# An antibody Fv against a phosphopantetheine-binding protein

How does an antibody grip a surface where acidic side chains sit among prolines, valines and leucines? Carboxylates are costly to pull out of water without a polar partner, while the hydrocarbon beside them favors burial. This site, made of helices and loops on a phosphopantetheine-binding protein from Actinomycetes, poses both problems at once.

Target sequence: MNAPPSTSEDRQLTVDALRRAVPGLVPEDLDDLADADPLRERLELDSLDFLAFAETLAATARVRIDETDYPDLATLGSCVAFLHRRRASTP

Starting Fv: VH: EVQLVQSGAEVKKPGSSVKVSCKASGYGYTIKGIHWVRQAPGQSLEWIGYISSKFNMIDYNQKFKNRATLTVDNPTNTAYMELSSLRSEDTAFYYCVNVKNKKAYWGQGTLVTVSS VL: DIQLTQSPSTLSASVGDRVTITCRASESISRGSKNLLTWFQQKPGKAPKLLMYAASTLQSGVPSRFSGSGSGTEFTLTISSLQPDDFATYYCQQYYQLPRSFGQGTKVEVK

All structures and changes in binding here are predictions from a computer model, and none is measured. Numbering runs sequentially along each chain, with no antibody scheme. Binder residues carry VH or VL, and unprefixed residues belong to the target. Each mutant is made from, and compared with, the best design so far.

## The VH loops around D31 and D32

What happens when VH K32D reverses a charge in CDR-H1?

Result: A predicted loss. VH K32 forms a salt bridge with D32, and the mutant has no reliable pose. An aspartate would replace that attraction with repulsion near D31 and D32, which is the likely cause.

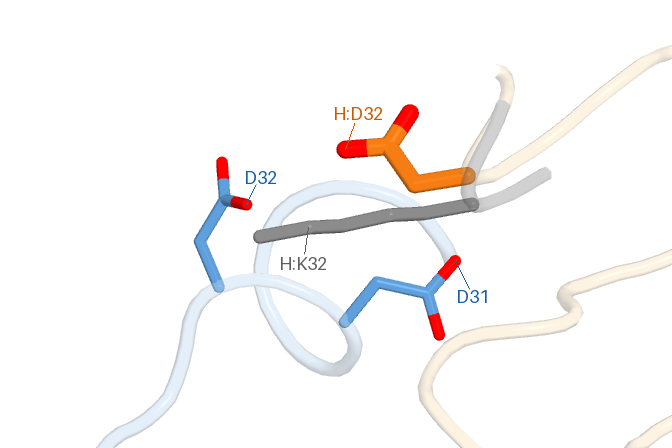
VH K32D, overlaid on the earlier pose, is shown near target D31 and D32, with the old side chain gray, the new one orange and target residues blue. In every panel, a dashed line is a polar contact in that particular model; only those that persist from model to model count as bonds in the text.

How does VH Y50I fare in CDR-H2?

Result: The model predicts a loss. VH Y50 rests its ring on P27 and hydrogen-bonds to D31, serving both kinds of surface. Isoleucine has neither ring nor hydroxyl, which may be why the mutant cannot be placed with confidence.

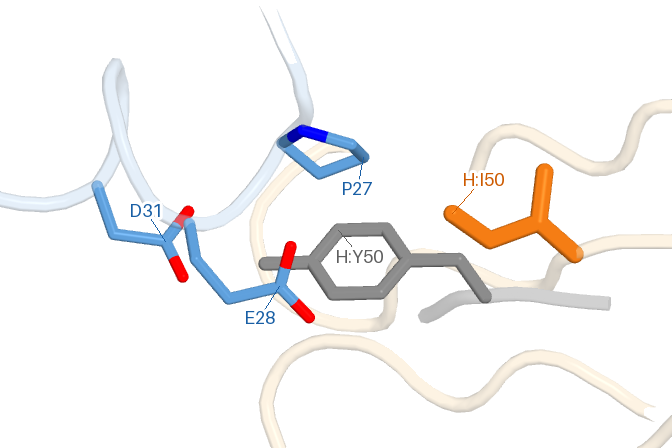
VH Y50I is shown with target P27, E28 and D31.

What comes of pairing VH F55Y with VH M57V?

Result: Predicted binding is about level, so neither replacement is kept. VH F55 lies against R11, V15, L30 and D31; the tyrosine retains V15 and L30 and hydrogen-bonds to the L30 backbone. VH M57 touches V15 and R19, the shorter valine only R19. VH N56 adds a backbone hydrogen bond to Q12. New polar contacts may offset lost packing, but the individual effects cannot be separated.

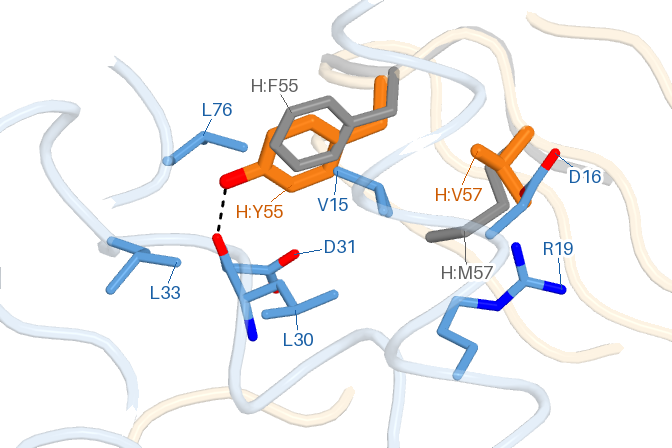
VH F55Y and VH M57V are shown with target V15, R19, L30 and D31.

What if VH Y50I is combined with VH F55H?

Result: This pair gives a predicted loss. No dependable pose shows what becomes of the tyrosine's contacts with P27 and D31 or the phenylalanine's packing around V15 and L30. Histidine is more polar than phenylalanine, but VH Y50I is unfavorable alone, so the histidine's share is unknown.

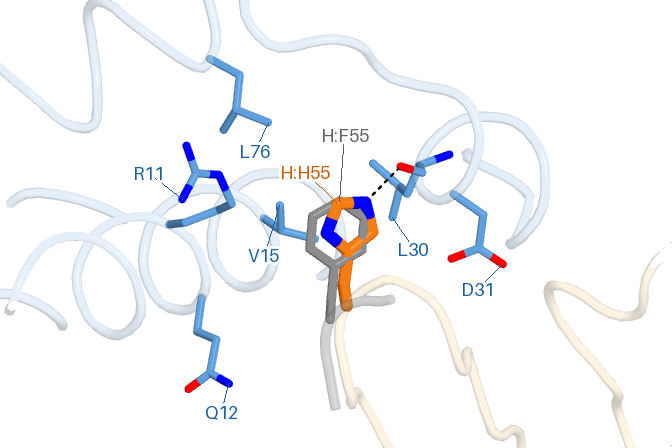
VH F55H is shown with target R11, V15, L30 and D31.

What does VH G33R do in CDR-H1?

Result: The prediction is a loss, with an uncertain pose. VH G33 only grazes D31. Arginine would complement that charge, but it may not fit where glycine does, or may disturb the loop's shape.

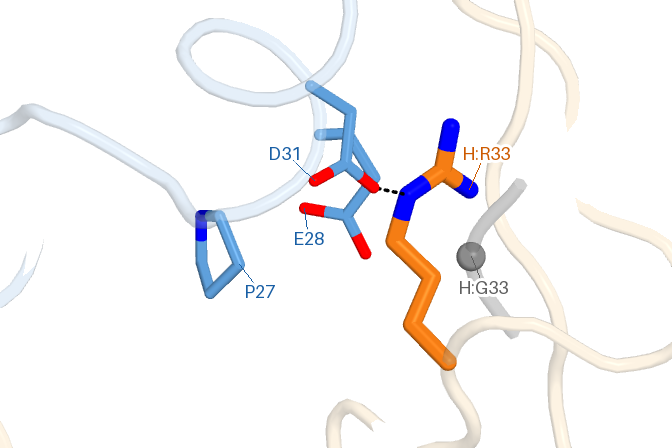
VH G33R is shown with target P27, E28 and D31.

## CDR-L1 near P23 and D49

How does the interface respond to VL R31I?

Result: Little change is predicted, and the starting design stays. VL R31 lies against P23, hydrogen-bonds to its backbone and forms a salt bridge with D49. Isoleucine keeps only the P23 packing, while VH K32 gains contact with D31 and VH F55 with L76. The arginine's polar bonds seem to bring little net benefit.

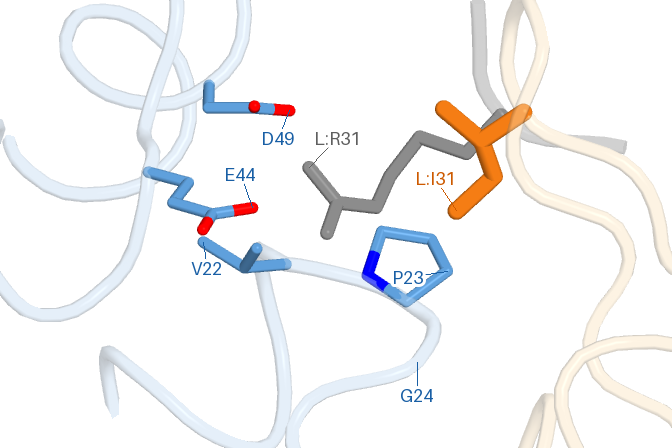
VL R31I is shown with target P23, E44 and D49.

And what about VL R31L?

Result: Here the model gives a loss. Leucine, like isoleucine, cannot make the arginine's bonds to P23 and D49, yet this mutant has no trustworthy pose. The contacts do not explain why the two isomers differ.

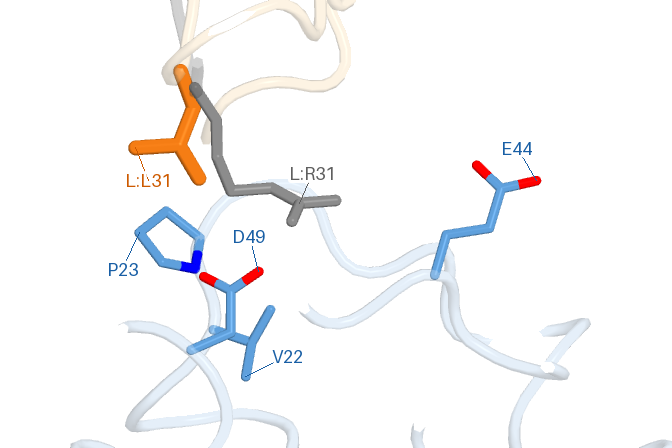
VL R31L is shown with target V22, P23 and D49.

What do VL R31Y and VL G32R do together?

Result: They bring a predicted gain, and this mutant becomes the best design so far. The tyrosine packs against P23 and D49, trading the salt bridge to D49 for a hydrogen bond. VL G32 has no lasting contact, whereas the new arginine pairs with D46 and lies along L48. Elsewhere, VH F55 reaches L76 and VL Y95 reaches V26, while VH M57 leaves R19. Wider coverage of the site plausibly helps, though this mutant cannot divide the credit.

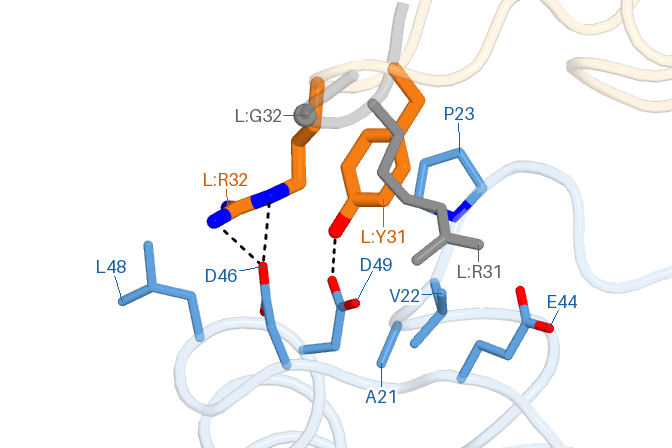
VL R31Y and VL G32R are shown with target P23, D46, L48 and D49.

## The VH side of the helical surface

With the new CDR-L1 in place, what does VH K32F do?

Result: The prediction hardly moves, and the lysine stays. In this background VH K32 only brushes D31 and D32, and phenylalanine only brushes D31. VH M57 shifts from D16 toward R19, P27 and L30. Given the earlier aspartate result, avoiding negative charge here may matter more than keeping positive charge.

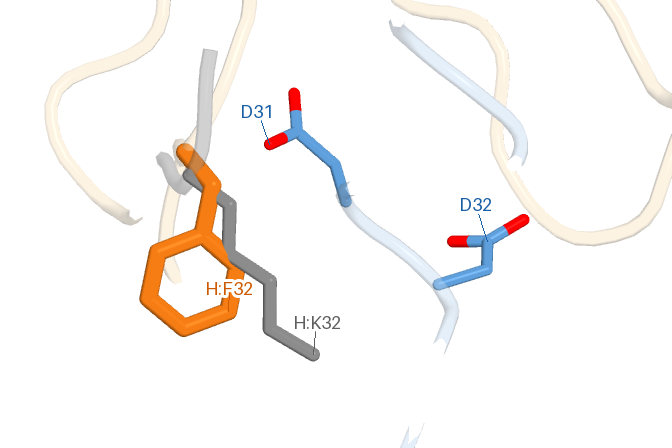
VH K32F is shown with target D31 and D32.

What follows from VH M57E?

Result: A large loss is predicted. VH M57 lies across Q12, V15 and D16. Glutamate gives up that packing and forms a salt bridge with R19, but also comes close to the like-charged D16. The VH F55 backbone bond to Q12 and the VL Y95 contact with V26 disappear, although VH K32 pairs with D32 again. Repulsion and lost packing probably outweigh the new salt bridges.

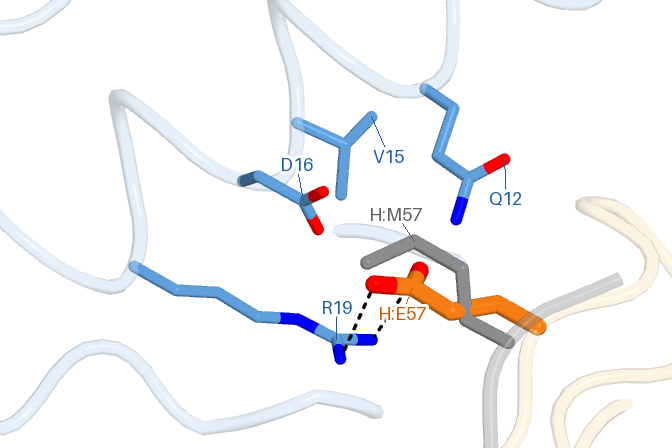
VH M57E is shown with target Q12, V15, D16 and R19.

How does VH F55L compare?

Result: It is roughly a draw in the model, so phenylalanine remains. Leucine holds on to V15, L30 and D31 but gives up R11, L76 and the backbone bond to Q12. VH M57 moves from V15 and D16 to R19 and P27, and VH N101 gains a backbone hydrogen bond to D32. Covering V15 and L30 apparently does not require a ring.

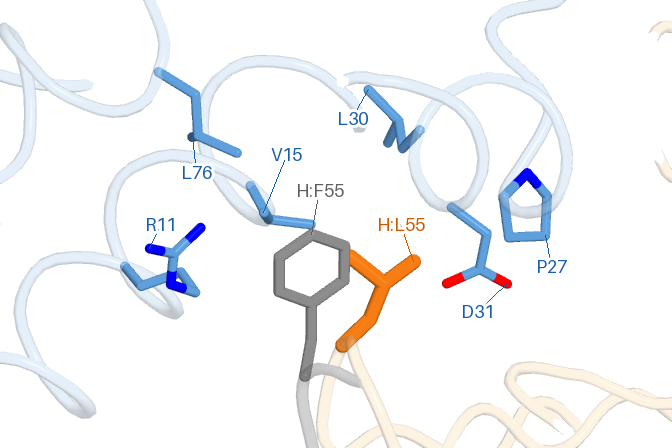
VH F55L is shown with target V15, L30, D31 and L76.

## The VL loops along P23 to P27

What is the effect of VL L98F in CDR-L3?

Result: The model predicts a large gain, making this the best design so far. VL L98 has no consistent target contact, but phenylalanine reaches P27, and aromatic faces pack well against proline rings. VH V99 adds packing with V26 and a backbone hydrogen bond to E28, and VH K32 pairs with D32, while VL Y95 leaves V26. The ring may help seat the whole Fv.

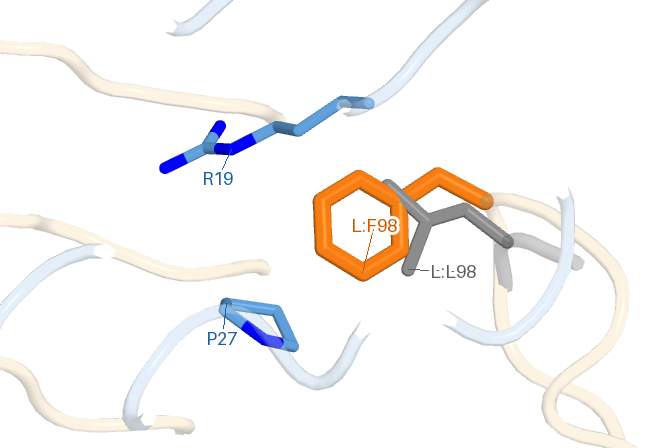
VL L98F is shown with target R19 and P27.

What happens when VL Y31R restores the starting residue?

Result: A large predicted loss follows. VL Y31 covers V22, P23 and D49 and hydrogen-bonds to D49. Arginine recovers its original P23 contacts and D49 salt bridge, and VL K34 pairs with E44. However, V22 is uncovered, VH V99 loses its V26 contact and E28 bond, and VH K100 loses a salt bridge with D32. Since VL R32 remains, the tyrosine itself matters in this background, probably by combining broad packing with a hydrogen bond.

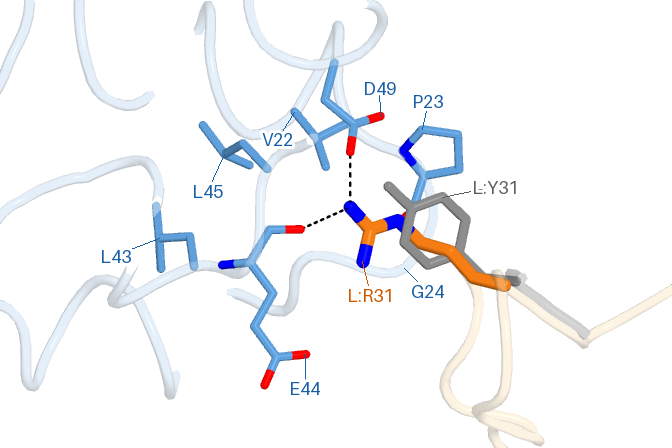
VL Y31R is shown with target V22, P23, E44 and D49, with the old binder overlaid on the new pose.

How does VL R100Y fare in CDR-L3?

Result: It yields a predicted gain and becomes the best design so far. Both arginine and tyrosine merely skim L25 and P27, so direct contacts do not explain the change. An effect on loop shape or on VH–VL packing is possible, but speculative.

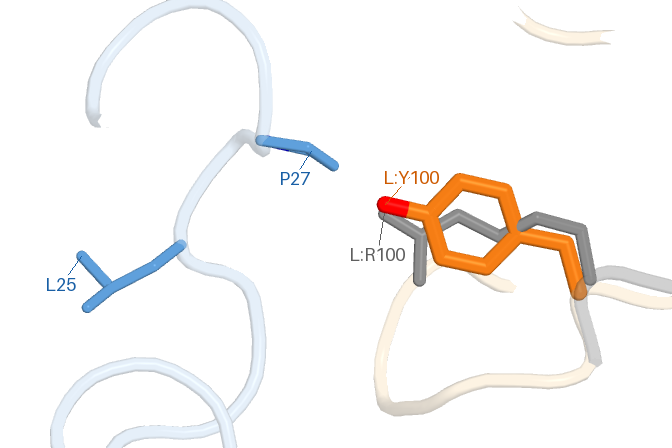
VL R100Y is shown with target L25 and P27.

## CDR-H2 against Q12, V15 and D16

What does the neutral amide of VH M57Q do?

Result: The computed outcome is a loss. Glutamine touches Q12 and hydrogen-bonds to its backbone, but drops methionine's packing against V15 and D16. The bond seems not to repay that lost coverage.

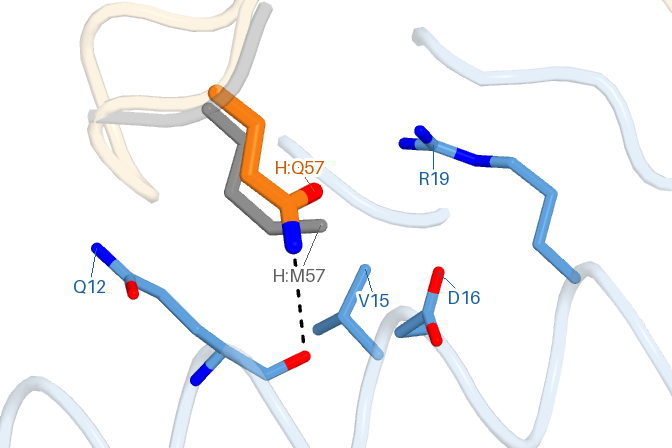
VH M57Q is shown with target Q12, V15, D16 and R19.

And the shorter amide of VH M57N?

Result: This too is a predicted loss. Asparagine makes the same Q12 contacts as glutamine and likewise leaves V15 and D16. VH N56 also loses its backbone bond to Q12, and VH D59 comes near the like-charged D16. Together with the tolerated valine, tested only alongside VH F55Y, this suggests a preference for nonpolar side chains here.

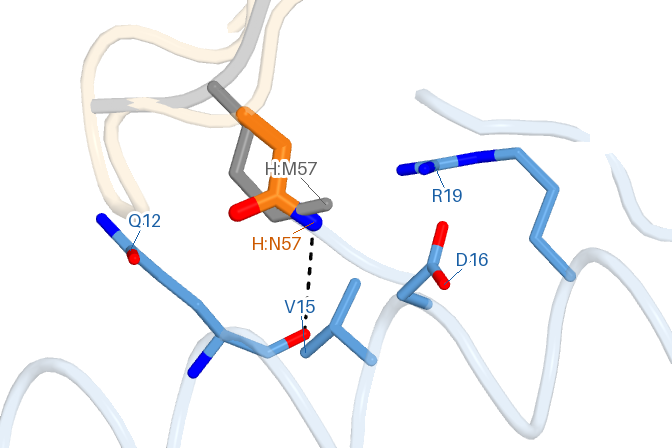
VH M57N is shown with target Q12, V15, D16 and R19.

## The whole interface

The best design overall carries VL R31Y, VL G32R, VL L98F and VL R100Y, with VH unchanged. It shows a large predicted gain over the start, and its interface is modelled with confidence.

Final Fv: VH: EVQLVQSGAEVKKPGSSVKVSCKASGYGYTIKGIHWVRQAPGQSLEWIGYISSKFNMIDYNQKFKNRATLTVDNPTNTAYMELSSLRSEDTAFYYCVNVKNKKAYWGQGTLVTVSS VL: DIQLTQSPSTLSASVGDRVTITCRASESISYRSKNLLTWFQQKPGKAPKLLMYAASTLQSGVPSRFSGSGSGTEFTLTISSLQPDDFATYYCQQYYQFPYSFGQGTKVEVK

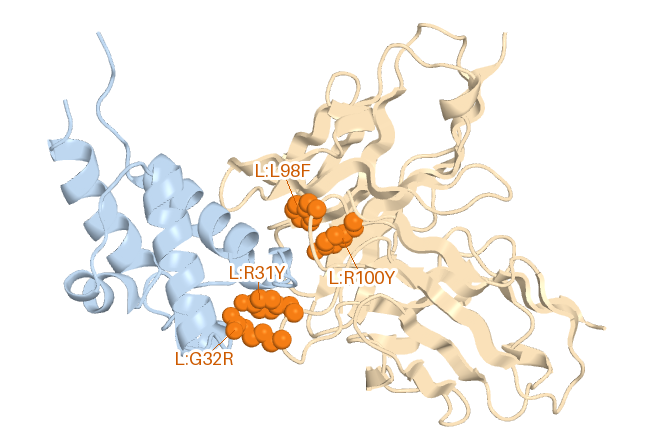
The final complex is shown with the target pale blue, the binder pale orange and side chains that differ from the start as orange spheres.

The predictions favor aromatic rings on the target's prolines: VL F98 and VH Y50 on P27, and VL Y31 on P23, with those tyrosines also hydrogen-bonding to D31 and D49, respectively. They favor tyrosine at VL 100 too, for unclear reasons. The patch around V15 and L30 suits nonpolar side chains, with phenylalanine or leucine at VH 55 and methionine at VH 57.

Around these, the model pairs VL R32 with D46 and D49, VH K32 and VH K100 with D32, and VH D59 with R19, although none of these salt bridges is shown to be essential. The predictions argue against aspartate at VH 32, arginine at VH 33, isoleucine at VH 50, acid or amide side chains at VH 57, and leucine or a return to arginine at VL 31. On this surface, they do not favor giving up broad packing just to gain a salt bridge or hydrogen bond.